# Mutating a minibinder against a corrinoid adenosyltransferase

A phenylalanine sits on a helical face of the corrinoid adenosyltransferase from Psychrilyobacter, with arginines and a tyrosine nearby. Here a 65-residue minibinder meets that face.

Target sequence: MLKINYMIEAKGVIDELNCHLGKAAAMAKIDLPEVVEEVIEIQKNNFLVSYSLNNKTKITSKNISFLENKEKKYKEIVGKFDGFILQGGSLLGAEIHIARAVNRRLFRQVTYCSATGIHVDGVIFDYLNKLSNYLFILSKYINHRLGVEEIKVYGEQ

Starting binder: MYTAEELKELGIYLAKDPNLEIVVLNKDGRELFTLSADSYEAVAEALEDGPPGLFTVAVRRKRRR

In silico complex, binder last:
Amino acid sequence: MLKINYMIEAKGVIDELNCHLGKAAAMAKIDLPEVVEEVIEIQKNNFLVSYSLNNKTKITSKNISFLENKEKKYKEIVGKFDGFILQGGSLLGAEIHIARAVNRRLFRQVTYCSATGIHVDGVIFDYLNKLSNYLFILSKYINHRLGVEEIKVYGEQ
Amino acid sequence: MYTAEELKELGIYLAKDPNLEIVVLNKDGRELFTLSADSYEAVAEALEDGPPGLFTVAVRRKRRR
């Protein structure tokens, strides 16, 4: 069935996302220990997303507020960003960029699940969208803390 | 009803009105979920990369709930 294929794909993409975050956490233990616990917390939340696709919804506004609070903190430290960057910098920063790309694909797969008749609460979409924003700023924060410049794409004029 | 291209082009303007939300609807017109208008890029990507006609997208005023 078409909808069962989307749920299987979504759960596979969640696993892939958590694999990248697990690698990021392992790298961070050496490179930037201060972010290890929040990355692992996100892996746990993503487990709840996978559970929520075919069970009672386990993501709440608290999971979203966690991301919002961290995002706000990191934005204050790295400052405003205008324009585009090449996804990269430090190895840890690059791994977080990969995780963000996988998360954007996850959002699409969960949307297709919902569109084909699988019930998905709106808070799941809010969480995944916020996670994308958070991972972007986290990668910038990591590069800032590690002293690695990001390559900007020139053409803003 | 909005296309992916329309969302990419007009989404910045839609996001400036805090009373607007993006509504994702199934093929029968039933609401699946809503997002703030500043999430227009994610919705546009889903429209562009997904099967044609799987869902549609509208913009409306936020409901007091």

All structures are computed, and every verdict on binding comes from a predicted score for the interface, with nothing measured.

That phenylalanine is the target's F107. The starting binder, initially the current lead, covers it and its neighbours with its second strand, second helix and adjoining loops. Mutations are always in the binder, and residues numbered 100 or above always belong to the target.

## L35->I/E45->D

L35->I/E45->D comes out about level with the current lead in the prediction and is not kept. On the strand, I35 still touches F107 but trades F125 for N129. On the helix, the shorter D45 keeps the salt bridge to R104 and loses that to R108.

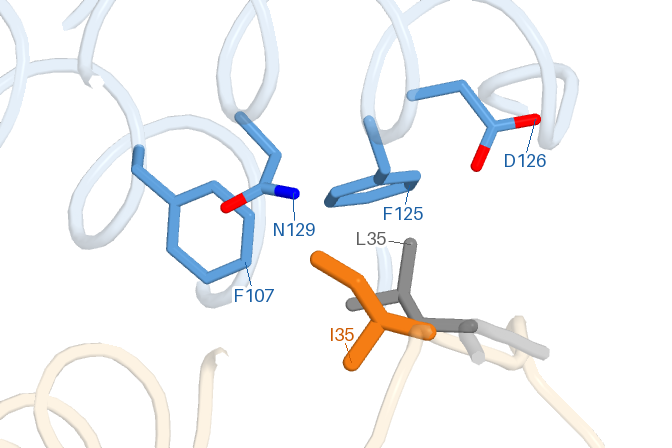
L35->I beside target F107, F125 and N129, with the old side chain gray, the new one orange and target residues blue. Dashes in these pictures mark polar contacts in a single prediction; the description keeps to bonds found in a majority of the models.

## F33->L/L35->H/D49->Y/L54->Y

F33->L/L35->H/D49->Y/L54->Y is far inferior by the score. The mutant cannot be placed reliably on the target. It alters the strand's hydrophobic cover over F107 and F125, removes an acid paired with R108 and changes the loop against Y112, so no single cause stands out.

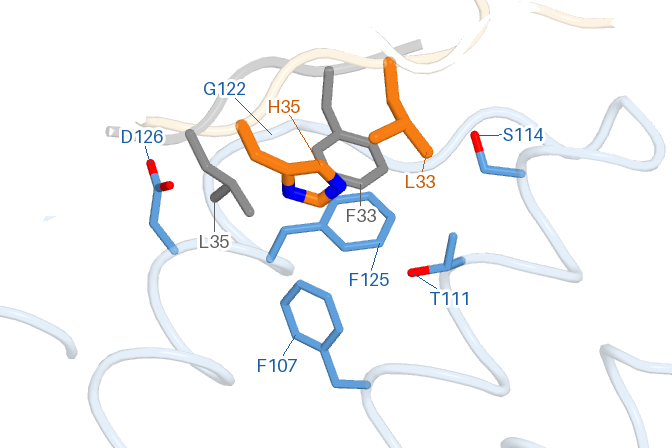
F33->L and L35->H near target F107, T111 and F125.

## A42->Y/L54->V

A42->Y/L54->V brings a large predicted loss. In the current lead, helix residue A42 touches F107, and loop residue L54 rests on Y112 and A115. The mutant has no dependable placement; tyrosine may be too bulky, or valine too short.

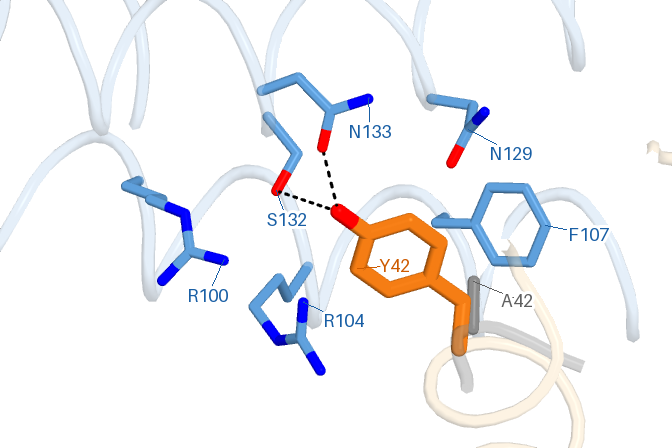
A42->Y near target R104, F107 and N129.

## L25->Y/A42->L

With L25->Y/A42->L, predicted affinity increases, and the mutant becomes the current lead. L42 keeps F107 and also reaches R104 and N129, plausibly filling space that alanine leaves open. Position 25, on the first strand, makes no consistent target contact before or after, though an indirect contribution is possible.

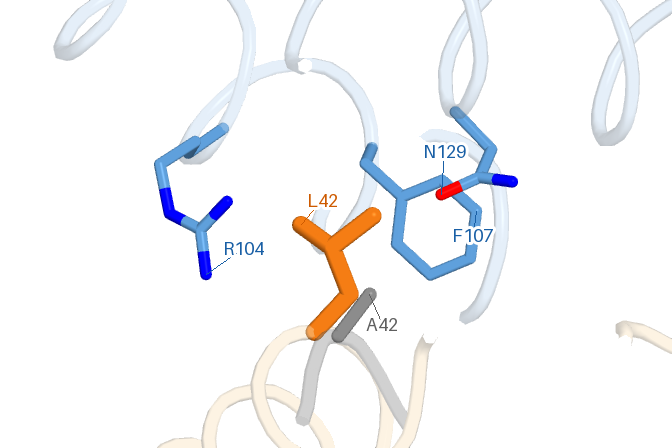
A42->L beside target R104, F107 and N129.

## A46->M

A46->M comes out far behind in the prediction. Helix residue A46 lies against R108 while its backbone hydrogen-bonds to Y112. With methionine, no convincing complex emerges, suggesting too little room for a long side chain.

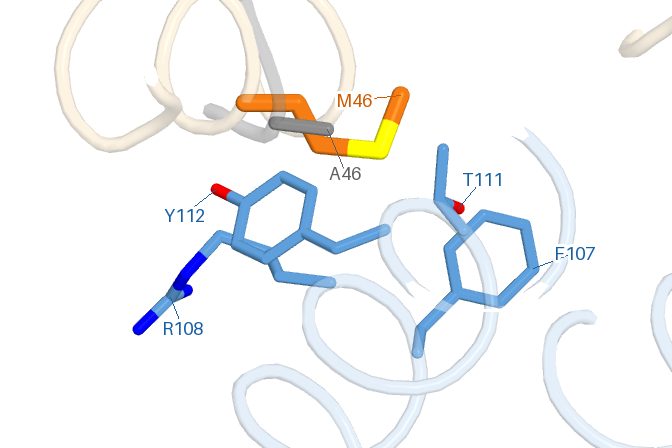
A46->M near target R108, T111 and Y112.

## L32->I/E45->A

L32->I/E45->A is inferior by the score. On the strand, I32 touches S114 and A115 as leucine does. A45, however, gives up the salt bridges to R104 and R108 and only grazes R108 and Y112, making lost charge pairing a plausible, unisolated cause.

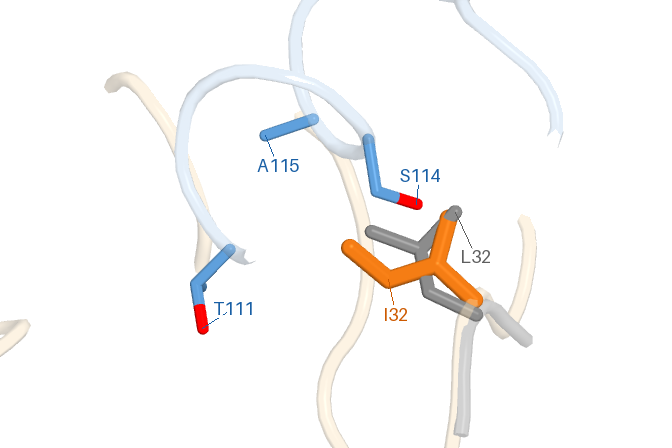
L32->I beside target T111, S114 and A115.

## A46->E/L54->A

Predicted affinity decreases sharply with A46->E/L54->A, and the mutant's placement is uncertain. Glutamate might seem a good partner for nearby R108, but it may crowd the interface. Meanwhile, A54 lacks leucine's reach toward Y112.

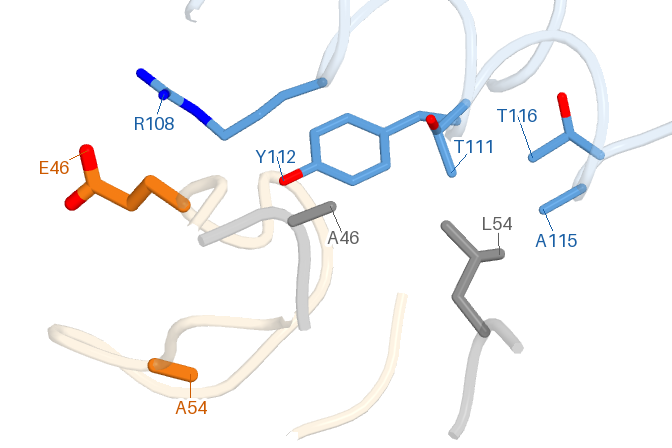
L54->A and A46->E, laid onto the earlier design's pose, near target R108, Y112 and A115.

## S39->A

S39->A yields a predicted gain and is carried forward. This loop residue exchanges its hydrogen bond to N129 for simple packing. Binder D38 now hydrogen-bonds to N129 and N133, and binder E41 pairs with R104, although F33 loses touch with F107 and L35 with N129. Removing a hydroxyl seems to let neighbours make better polar contacts.

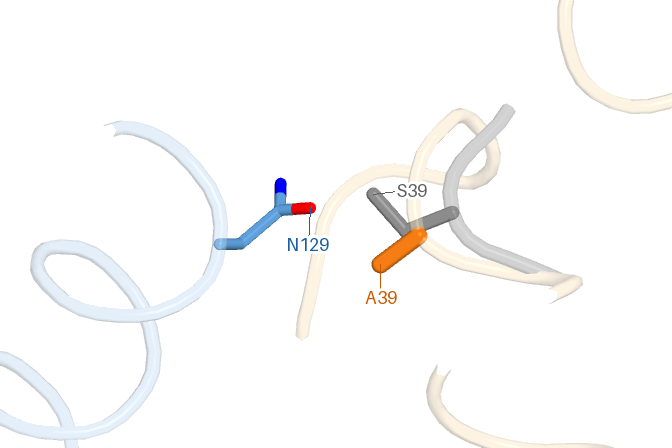
S39->A beside target N129.

## E41->L/L42->G

E41->L/L42->G falls behind the current lead in the prediction. L41 cannot form glutamate's salt bridge to R104, and G42 merely brushes F107, losing leucine's packing. D38's hydrogen bonds disappear too. Glycine may also loosen the helix.

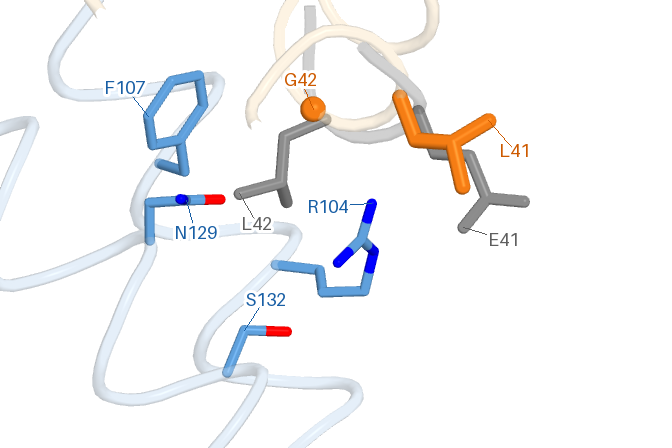
L42->G and E41->L near target R104, F107 and N129.

## L35->I/G50->A

L35->I/G50->A is superior by the score and becomes the current lead. I35 holds F107 and F125 while swapping D126 for N129, and F33 regains F107. In the loop, A50 keeps the backbone hydrogen bond to Y112 and adds packing against it. L35->I also appears in the earlier, level mutant, which hints at a role for the new methyl group, but neither mutation is tested alone.

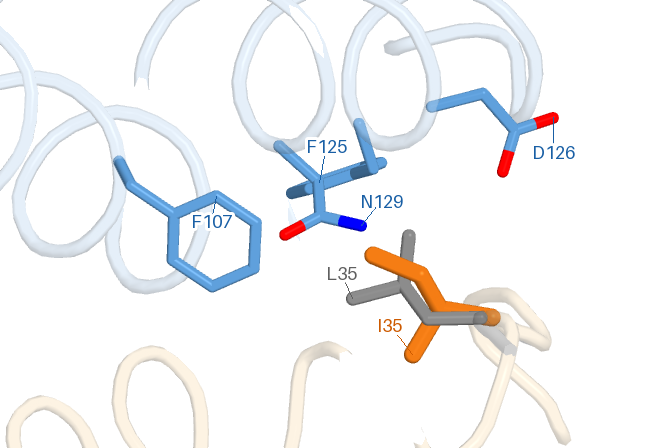
L35->I beside target F107, F125, D126 and N129.

## F33->I

F33->I produces a large predicted loss. Phenylalanine spans F107, T111 and F125, whereas isoleucine reaches only F125. Contacts from L32 to S114 and from D38 to N133 also vanish. Hydrophobicity alone appears insufficient here without the breadth of a ring.

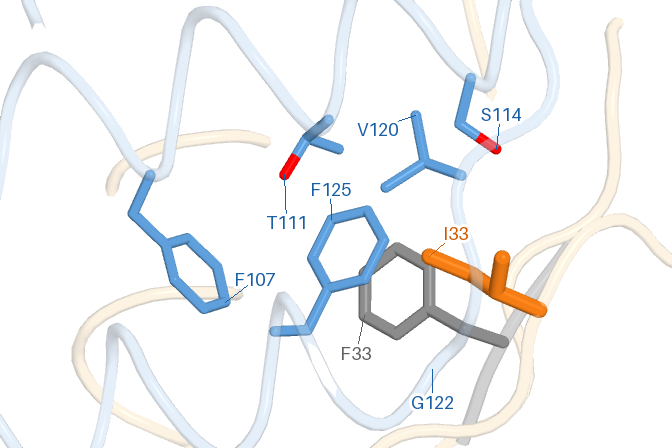
F33->I near target F107, T111 and F125.

## I35->K/D38->E/E41->D/L54->M

By the score, I35->K/D38->E/E41->D/L54->M is far inferior. K35 gains a salt bridge to D126 but leaves F107 and F125, and E38 loses the hydrogen bonds to N129 and N133. D41 still pairs with R104, while M54 keeps leucine's contacts and adds the target's Y6. The additions apparently cannot offset the lost packing and hydrogen bonds.

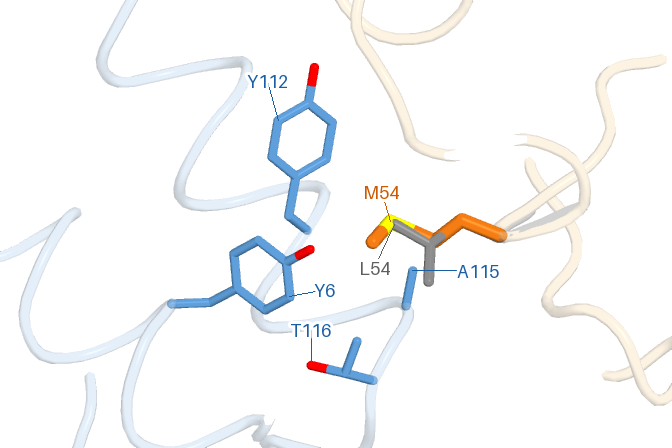
L54->M beside target Y6, Y112 and A115.

## A50->P/L54->K

For A50->P/L54->K, predicted affinity decreases steeply. P50 loses the backbone hydrogen bond to Y112, and charged K54 makes no lasting contact where leucine covers Y112 and A115. Binder P51 and P52 now touch Y112, suggesting a rearranged loop that fits less well.

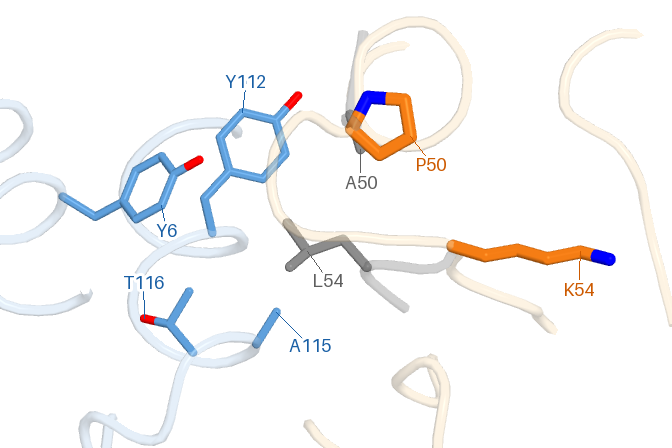
L54->K and A50->P near target Y112, A115 and T116.

## L10->E/F33->W/A37->M/D49->E

L10->E/F33->W/A37->M/D49->E comes out ahead in the prediction, and all four mutations are kept. W33 preserves phenylalanine's packing and hydrogen-bonds to S114, as its ring NH allows. The longer E49 packs against R108 while retaining the salt bridge. Positions 10 (first helix) and 37 (loop) make no regular target contact before or after. The L32 contact with S114, the D38 bond to N133 and the E41 bridge to R104 are lost, and credit for the net result belongs to the set.

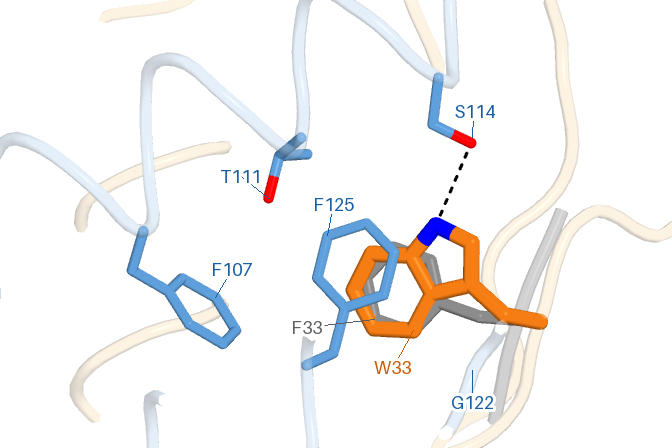
F33->W beside target F107, T111, S114 and F125.

## L32->A/A46->L

A large predicted loss follows L32->A/A46->L, and no trustworthy placement is found. A32 shortens a side chain that touches A115, while L46 adds bulk where alanine nestles against R108 and T111. Crowding would agree with the result for A46->M.

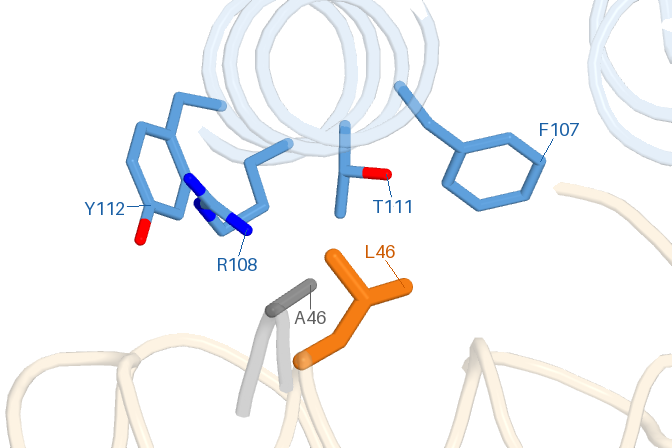
A46->L near target R108, T111 and Y112.

## A46->S/L54->A

A46->S/L54->A is inferior by the score. Small S46 keeps alanine's contacts, but A54 loses Y112 and scarcely reaches A115. L32 also leaves A115, and A50 loses its hydrogen bond to Y112, pointing to poorer cover at this end of the site.

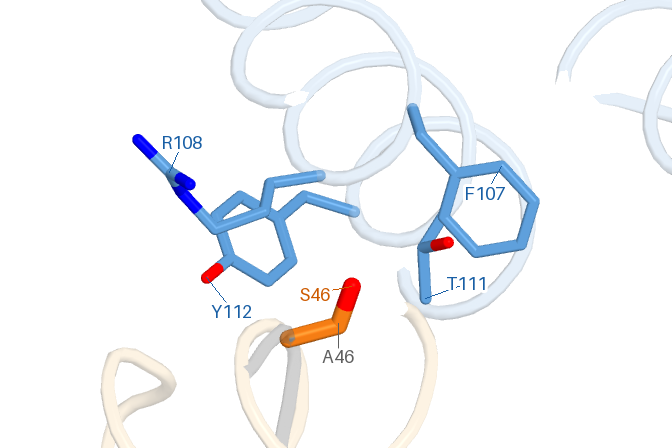
A46->S beside target R108, T111 and Y112.

## The final design

The best design overall, far superior to the start by the score, carries L10->E/L25->Y/F33->W/L35->I/A37->M/S39->A/A42->L/D49->E/G50->A. Its interface is predicted with confidence.

Final binder: MYTAEELKEEGIYLAKDPNLEIVVYNKDGRELWTISMDAYELVAEALEEAPPGLFTVAVRRKRRR

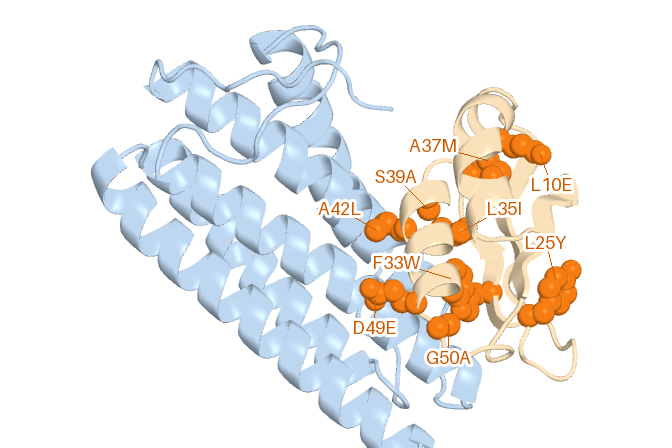
The final complex, with the target pale blue, the binder pale orange and side chains that differ from the start as orange spheres.

## What this target wants

The predictions favor hydrophobic cover over the target's F107 and F125: a broad aromatic at binder position 33, supported by aliphatic side chains such as I35, L42 and V43. They favor acids at 45 and 49 facing the arginines R104 and R108, and alanine at 39 beside D38 near N129. Around Y112 and A115, they favor nonpolar packing from A50, L54 and F55, with the backbone hydrogen bonds to Y112 intact. Position 46 fares best as alanine.

The clearest things to avoid, each supported by a single mutation, are bulk at 46 and loss of the ring at 33. Combined mutants also argue, less directly, against lysine at 35, glycine or tyrosine at 42, removing the acid at 45, proline at 50, and a short or charged side chain at 54.